The starting design is an antibody Fv aimed at Alba, an archaeal DNA/RNA-binding protein. It sits with two aromatic side chains against a target helix and several acidic ones around a neighbouring cluster of lysines. Every structure and outcome here is a computed prediction, and none has been measured.

Target sequence: MSEESHVLIGKKPVMKYVSACMASFNAGSKRVVLKARGKAISRAVDAAELLRRVFMKDVEVEKIEIGTEEVERQNGIKLNISTMEISLIKK

Starting design: VH: QVQLVQSGAEVKKPGASVKVSCKASGYTSGGYLFHWVRQAPGQGLEWMGYIFMKGTYKKYNEKFKGKATMTSDTSASTAYMELSSLRSDDTAVYYCAREDLKDEDDSEYWGQGTTVTVSS VL: DIVMTQSPSTLSASVGDRVTITCKASQSVDIDLAWYQQKPGKAPKLLISDFDDLQSGVPSRFSGSGSGTEFTLTISSLQPDDFATYFCQQSLNTPETFGQGTKLEIK

Modelled complex:
């Protein structure tokens, strides 16, 4: 089972995202990808570090990918927003 | 749109068990979790715990450890809560609520509630 | 556990009044505070998340303020549809505790 799970990082407390990662690994996922845009990027890093350092020491950062995504606002204006994906794997 | 439909009302005798179900009609690519909240007649809301749909991670309010057991069936998009060794003070409406963990949306969905009545 | 204490427990007001409900936390909950409205026989309805973030479809007369340990829900001009019980909830720490509720009665 090399199932990959995704966690979308939003505005909730970091521990909810840490818990989501733990749930995915406990369910048998080998890889969990944290996806974040804009201000959520800092929370994604916080979640990955807290998970790895405190809760699951057998998890490591496999890769970090950055990018830019065009998003359309409610008023129809298109903006570029920074993106980050942090791939976590279980050794 | 996401809807949560809970199982119907139950009348039980002390000492029995009951299993309440909460079926979700949607799925997103992110993670989401189900909360269980109870409300005794004329009383406020009391958080019982949450469970992630995919997997075994769950957190209980310590008050309900040993009373409540939360489980899920991912293939059925259904969360369950079993209450054991029922007593009259377990009489309440039991709600499930789904919290989606998305970066742009504070979506939260509530079931209609399941009335559990425990009477001698 | 974080204890959430609402005041007042019961509030009577007239249509058009400005009303304020207060929620105090026994320790800081940062911004992780929600407000719910509940009408008899119905599930709670989320009005405000992250202490001041108004949910879609909720009338603009509802607003939230505060941070840390003290939060308020304000209805700027009370309407008949606002008769309900209101709850605050913190979601920073488990158990994710609710306040005891404030019953808003419209005269």
């Amino acid at each position: 089972m090399s199932e990959e799970s995704h966690v979308l990082i939003g505005k909730k407390p970091v521990m909810k995202y840490v818990s989501a990662c733990m749930a995915s690994f406990n369910a048998g996922s080998k890889r969990v990808v944290l996806k974040a845009r804009g201000k959520a990027i800092s929370r994604a890093v916080d979640a990955a570090e807290l998970l790895r350092r405190v809760f699951m020491k057998d998890v490591e950062v496999e890769k970090i990918e950055i990018g830019t995504e065009e998003v359309e606002r409610q008023n129809g204006i298109k903006l570029n927003i920074s993106t980050m994906e942090i791939s976590l794997i279980k050794k | 749109q996401v809807q949560l439909v809970q199982s119907g009302a139950e009348v039980k005798k002390p000492g029995a068990s009951v299993k309440v179900s909460c079926k979700a009609s949607g799925y997103t690519s992110g993670g989401y979790l189900f909360h269980w909240v109870r409300q005794a007649p004329g009383q406020g809301l009391e958080w019982m715990g949450y469970i992630f749909m995919k997997g075994t991670y769950k957190k209980y309010n310590e008050k309900f450890k040993g009373k409540a057991t939360m489980t899920s069936d991912t293939s059925a998009s259904t969360a369950y809560m079993e209450l054991s060794s029922l007593r009259s003070d377990d009489t309440a409406v039991y709600y499930c609520a789904r919290e989606d963990l998305k970066d742009e949306d504070d979506s939260e969905y509530w079931g209609q509630g399941t009335t559990v009545t425990v009477s001698s | 556990d974080i204890v959430m204490t609402q005041s007042p427990s019961t509030l009577s007001a007239s249509v058009g009044d400005r009303v304020t409900i207060t929620c105090k936390a026994s320790q800081s909950v940062d911004i992780d505070l929600a407000w719910y409205q509940q009408k008899p026989g119905k599930a709670p309805k989320l009005l405000i998340s992250d202490f001041d973030d108004l949910q879609s479809g909720v009338p603009s007369r509802f607003s939230g303020s505060g941070s840390g340990t003290e939060f308020t829900l304000t209805i700027s001009s009370l309407q008949p549809d606002d008769f309900a019980t209101y709850f605050c909830q913190q979601s920073l720490n488990t158990p994710e505790t609710f306040g005891q509720g404030t019953k808003l009665e419209i005269k």

Binder residues carry HC (heavy chain) or LC (light chain), and numbering is sequential along each chain.

## Round 1: HC E99D

Q: Does HC E99D enhance binding?

A: No, it reduces predicted binding. HC E99, in CDR-H3, forms salt bridges with target K12 and K16, while the variant has no reliable pose. Aspartate keeps the charge but is one carbon shorter, so reach probably matters.

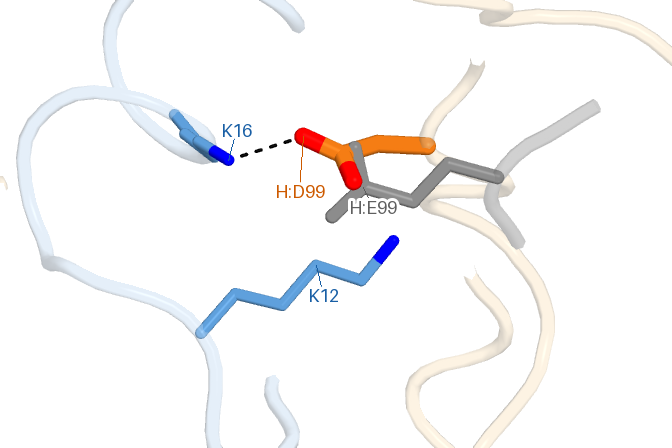
HC E99D beside target K12 and K16, with the old side chain gray, the new one orange and target residues blue. The close-ups each come from a single predicted structure, whose polar contacts are dashed; the discussion ignores those that don't recur across predictions.

## Round 2: Three replacements

Q: Any binding penalty from HC K102N, HC D103E and LC D53R?

A: Yes, a predicted penalty. Both original HC residues only graze the target, while LC D53 in CDR-L2 pairs with target K11. Arginine might repel that lysine, but the new pose is uncertain and the blame cannot be divided.

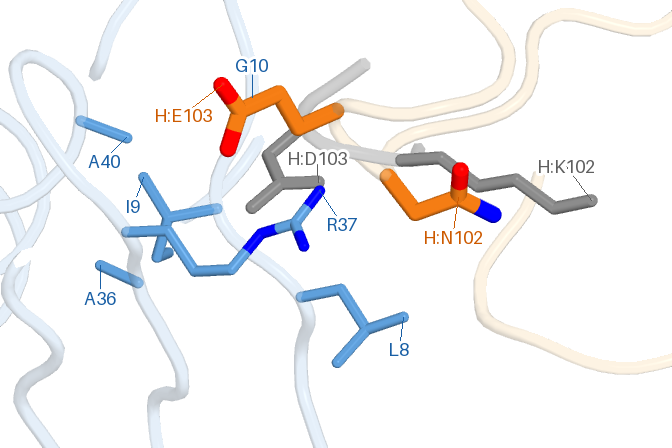
HC D103E and HC K102N near target L8, I9, G10 and R37.

## Round 3: LC L92F

Q: Is LC L92F better, worse or equivalent?

A: A worse binder, as modelled. LC L92 in CDR-L3 rests against target P13. The variant cannot be placed confidently; perhaps a rigid ring fits this proline less well than leucine does.

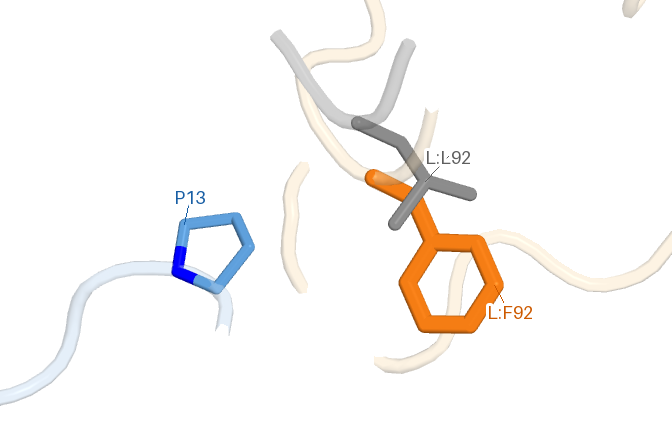
LC L92F beside target P13.

## Round 4: Two replacements

Q: Do HC E104Q and LC D53W enhance binding?

A: No, predicted binding falls. HC E104 skims target R37, and LC D53 pairs with target K11. Less negative charge or tryptophan's bulk could be responsible, but there is no dependable pose to consult.

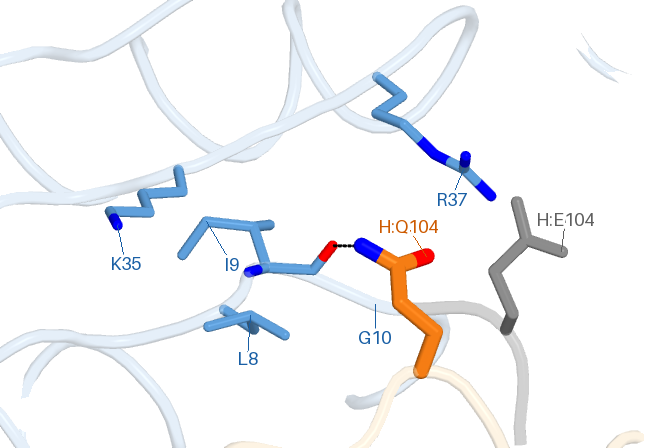
HC E104Q near target L8, K35 and R37.

## Round 5: Two HC loops

Q: Any penalty from HC F52G with HC D103Y?

A: Yes, a large predicted one. HC F52 in CDR-H2 covers S19, A20 and A23 on the target helix, whereas HC D103 makes only glancing contact. Losing the ring is the likelier cause, though neither change is isolated and the pose is unresolved.

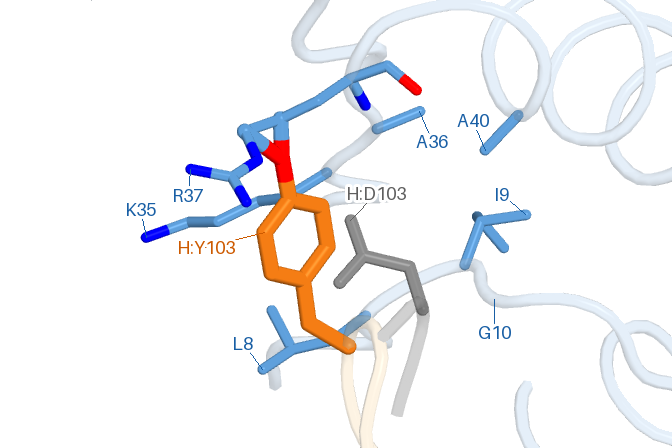
HC D103Y near target L8, I9, G10 and R37.

## Round 6: HC Y57H

Q: How does HC Y57H rate: better, worse or equivalent?

A: Worse, by prediction. HC Y57 lies against target S19, M22 and A23. The variant finds no convincing pose, possibly because the smaller, more polar histidine covers this largely nonpolar patch poorly.

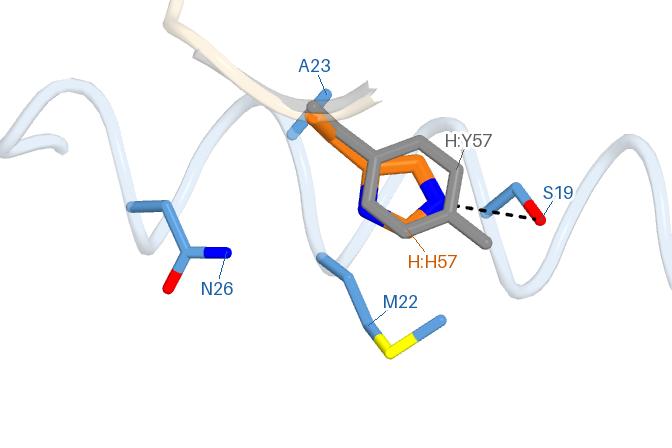
HC Y57H beside target S19, M22, A23 and N26.

## Round 7: HC L101V

Q: Does HC L101V enhance binding?

A: Yes, it enhances predicted binding and becomes the reference, the best design so far, on which further replacements build. Leucine touches target K12 and K16; valine meets K16 and Y17, and HC K102 gains a hydrogen bond to target S5. A shorter side chain may let CDR-H3 settle closer.

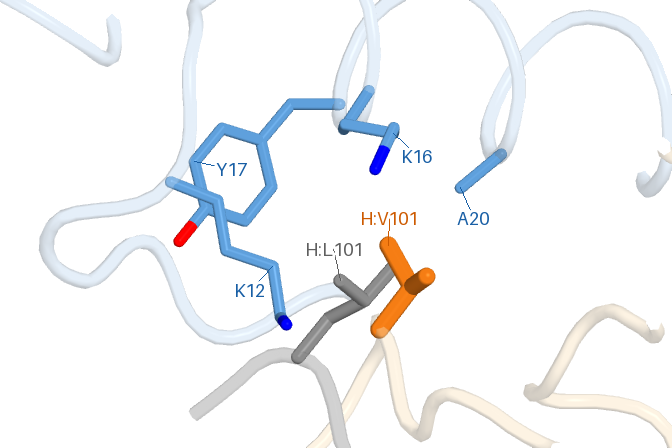
HC L101V among target K12, K16, Y17 and A20.

## Round 8: LC D32N

Q: Any binding penalty from LC D32N?

A: None; it's a predicted bonus, and it joins the reference. This CDR-L1 position keeps its contact with target P13 and adds a hydrogen bond to the backbone of target K11. Asparagine's amide can donate such a bond, unlike charged aspartate, which plausibly explains the gain.

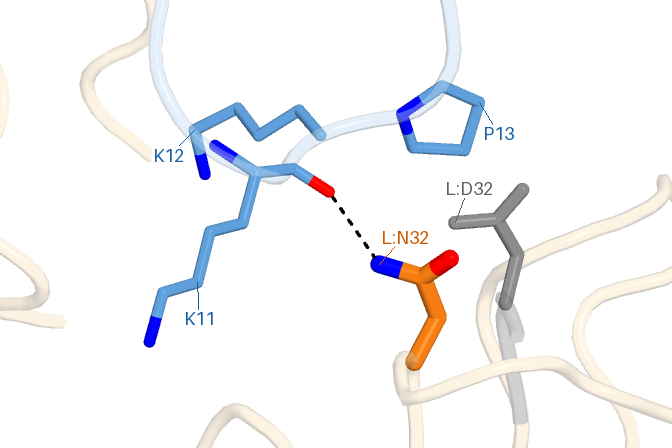
LC D32N beside target K11, K12 and P13.

## Round 9: Two charged positions

Q: Is HC K54D with HC E99S better, worse or equivalent?

A: A far worse binder, as computed. In the reference, HC K54 leans on target A27 and HC E99 bridges target K12 and K16. Serine cannot form salt bridges, a likely cost, but the variant's placement is uncertain and HC K54D may contribute.

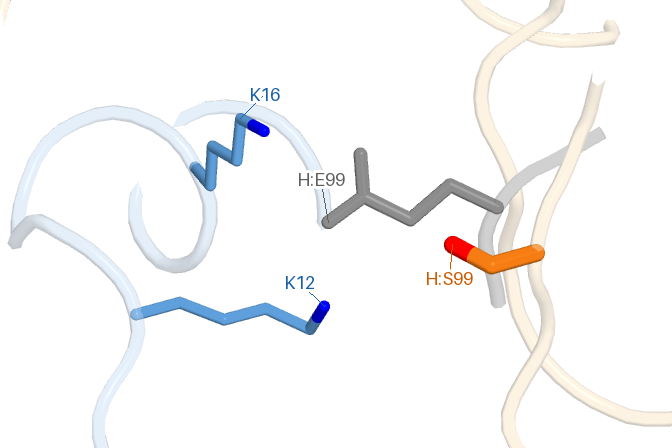
HC E99S, laid onto the earlier design's pose, beside target K12 and K16.

## Round 10: Two aspartates

Q: Do HC D103V and LC D50G enhance binding?

A: Yes, predicted binding improves, and both enter the reference. HC position 103 still only brushes target L8, and glycine gives up LC D50's contact with target K11. Salt bridges appear elsewhere, from HC E104 to target R37 and from HC D106 to target K12, so the benefit may be indirect.

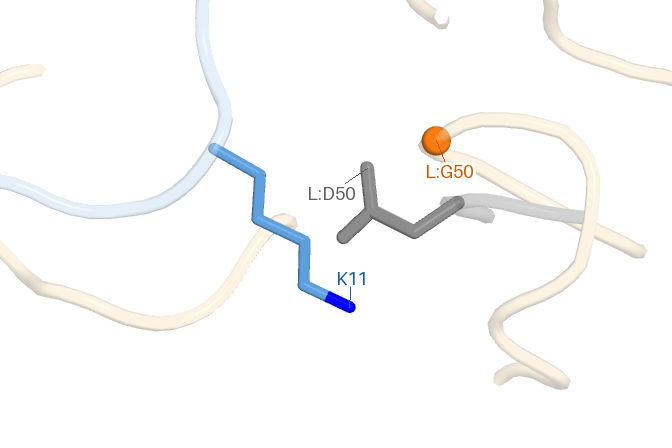
LC D50G beside target K11.

## Round 11: HC V103D

Q: Any penalty from restoring aspartate with HC V103D?

A: Yes, a modelled penalty. Either residue scarcely reaches target L8, so local contacts don't explain it. Elsewhere, HC Y57 loses its hydrogen bond to target S19 and HC E104 its bridge to target R37. That apparently outweighs new contacts from HC E99 to target K16 and LC D52 to target K11.

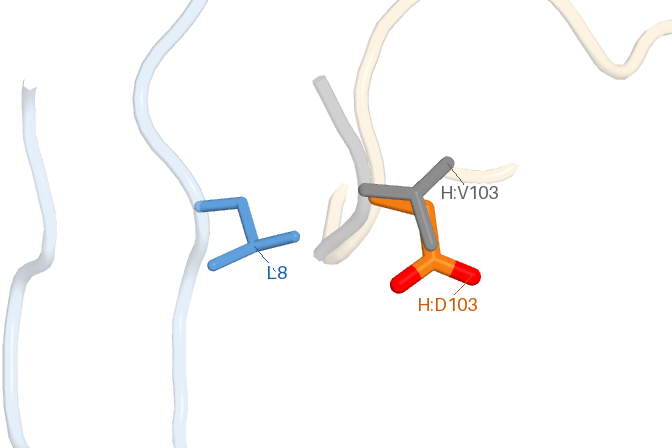
HC V103D near target L8.

## Round 12: HC L33Q

Q: Better, worse or equivalent with HC L33Q?

A: Worse, in the prediction. This CDR-H1 leucine lightly touches target K16, whereas glutamine hydrogen-bonds to K16 and S19. HC K102 gains contact with target A20, but HC Y50 and HC V101 lose theirs with target K16, and HC Y57 loses its bond to target S19. The new bonds seem to displace more useful interactions.

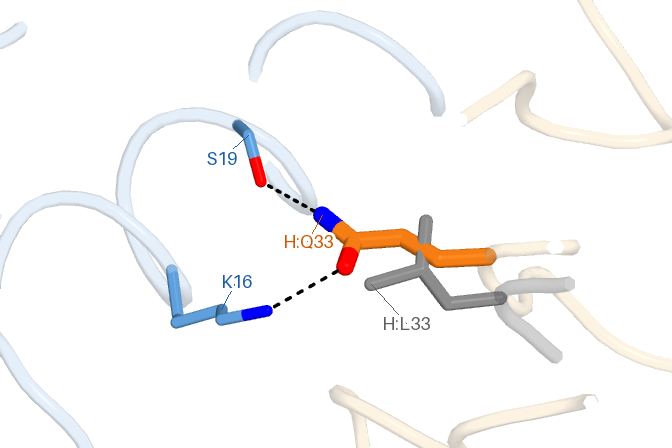
HC L33Q beside target K16 and S19.

## Round 13: CDR-H3 neighbours

Q: Do HC K102N and HC V103D enhance binding?

A: No, predicted binding is about the same, so the reference stands. HC K102 hydrogen-bonds to target S5, S24 and the L8 backbone, and touches V7. Asparagine bonds to the backbone of target H6 and L8 and rests on L8, while HC D103 makes no lasting contact. Since HC V103D alone hurts, asparagine appears to compensate.

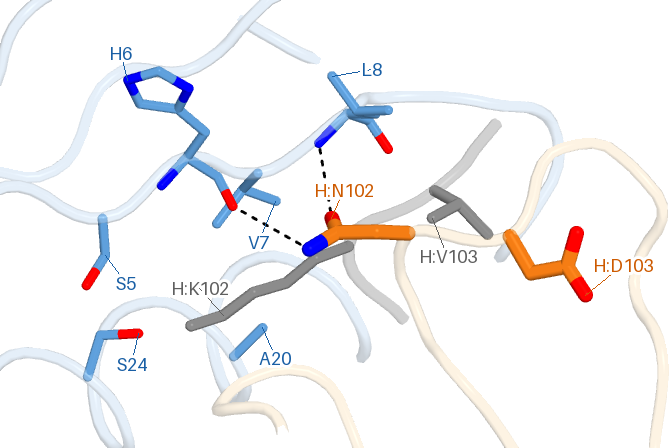
HC K102N and HC V103D near target S5, H6, V7, L8 and S24.

## Round 14: CDR-H1 and CDR-H3

Q: Any penalty from combining HC G31V, HC K102N and HC V103D?

A: None; it's a computed bonus, and all three enter the reference. Where glycine has no steady partner, valine packs against target A20. HC N102 again holds the target strand and HC D103 stays free, though HC V101 loses target K16. Only HC G31V separates this from round 13, so added nonpolar packing probably supplies the gain.

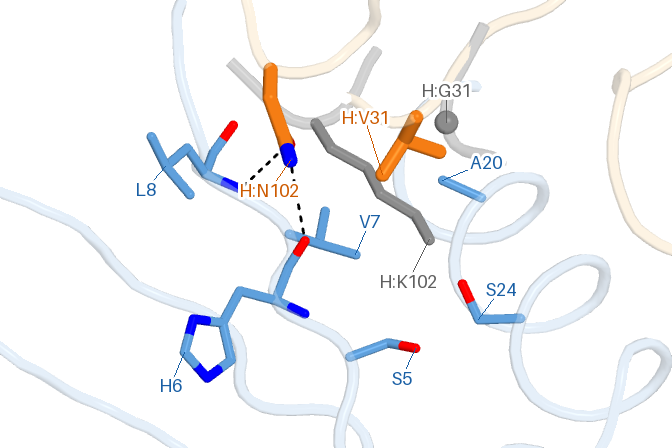
HC K102N and HC G31V near target H6, V7, L8 and A20.

## Round 15: LC D53T

Q: Is LC D53T better, worse or equivalent?

A: Roughly equivalent, as predicted, and the reference keeps aspartate. Threonine drops the salt bridge to target K11 with no stable contact in its place. That bridge looks dispensable here, so its loss alone may not explain rounds 2 and 4.

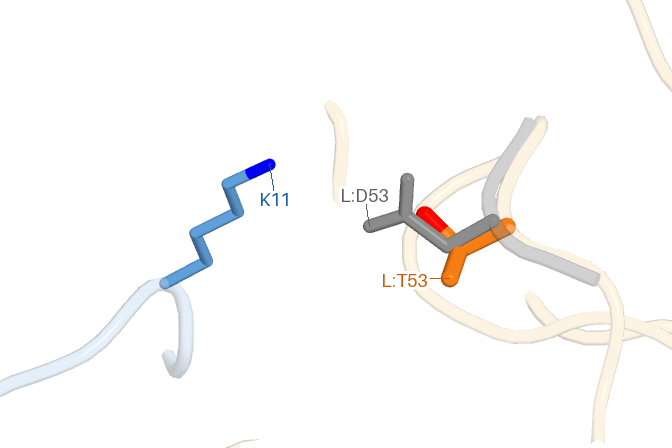
LC D53T beside target K11.

## Round 16: Three CDR-H3 positions

Q: Do HC E99D, HC V101I and HC E104D enhance binding?

A: No, they reduce expected binding. HC D99 keeps both salt bridges but stops packing against target K12, and HC D106 loses its bridge to that lysine. HC I101 adds target K16 to its contacts, and HC D104 trades a faint touch on target R37 for a bond to the K11 backbone. Round 1 makes HC E99D a suspect, though it isn't isolated here.

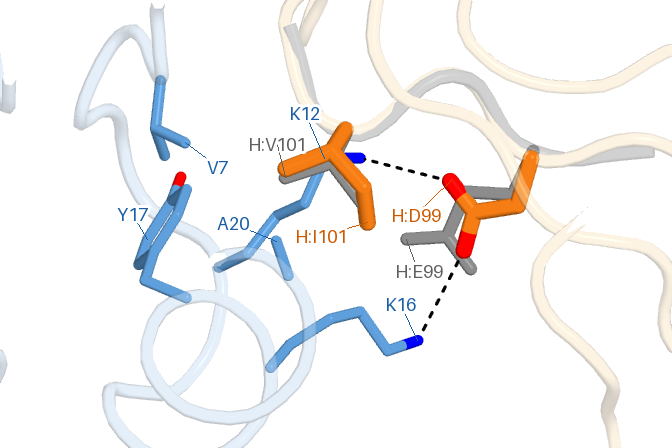
HC V101I and HC E99D among target K12, K16, Y17 and A20.

## Round 17: LC N32L

Q: Any binding penalty from LC N32L?

A: Yes, a predicted penalty. Leucine still meets target P13 but loses the hydrogen bond to the K11 backbone. Together with round 8, this suggests the position needs a hydrogen-bond donor.

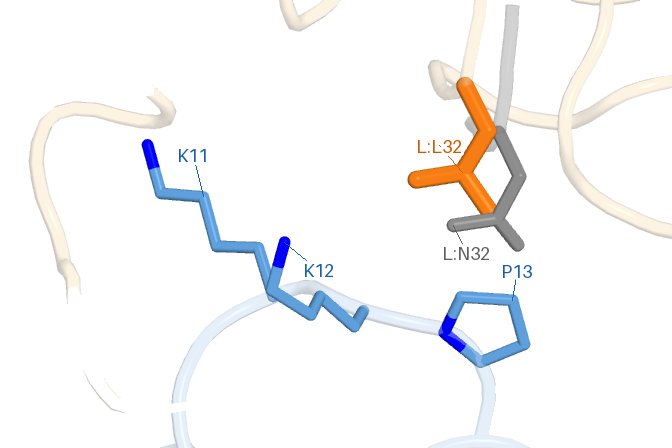
LC N32L beside target K11, K12 and P13.

## What Alba wants from a binder

The best design is the round 14 reference, predicted to bind far better than the start. It carries HC G31V, HC L101V, HC K102N, LC D32N and LC D50G.

Final design: VH: QVQLVQSGAEVKKPGASVKVSCKASGYTSGVYLFHWVRQAPGQGLEWMGYIFMKGTYKKYNEKFKGKATMTSDTSASTAYMELSSLRSDDTAVYYCAREDVNDEDDSEYWGQGTTVTVSS VL: DIVMTQSPSTLSASVGDRVTITCKASQSVDINLAWYQQKPGKAPKLLISGFDDLQSGVPSRFSGSGSGTEFTLTISSLQPDDFATYFCQQSLNTPETFGQGTKLEIK

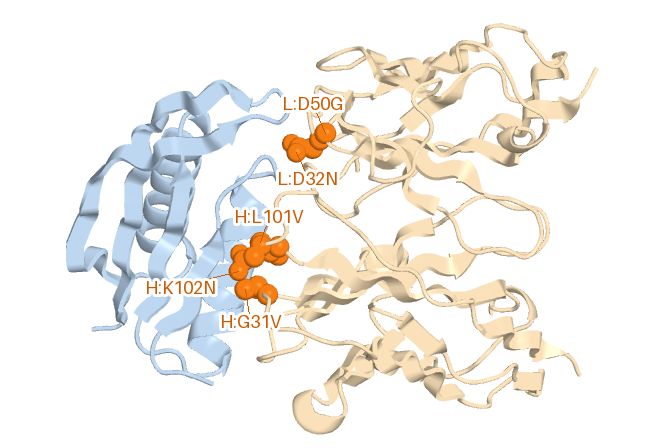
The final complex, with the target pale blue, the binder pale orange and side chains that differ from the start as orange spheres.

The predictions favor nonpolar cover for the target helix: aromatic HC F52 and HC Y57 over target S19 to A23, compact valines at HC 31 and HC 101 around A20, and HC L33 against K16. For target K12 and K16 they favor acids, with glutamate at HC 99 joined by HC D106 and LC E96, though those two are never varied. Exposed target backbone suits asparagine, with LC N32 at K11 and HC N102 at H6 and L8.

They disfavor shortening HC E99, histidine at HC 57, glutamine at HC 33, phenylalanine at LC 92 and leucine at LC 32. Charge pairing with target K11 appears optional, and an extra hydrogen bond is best avoided when it costs the packing around it.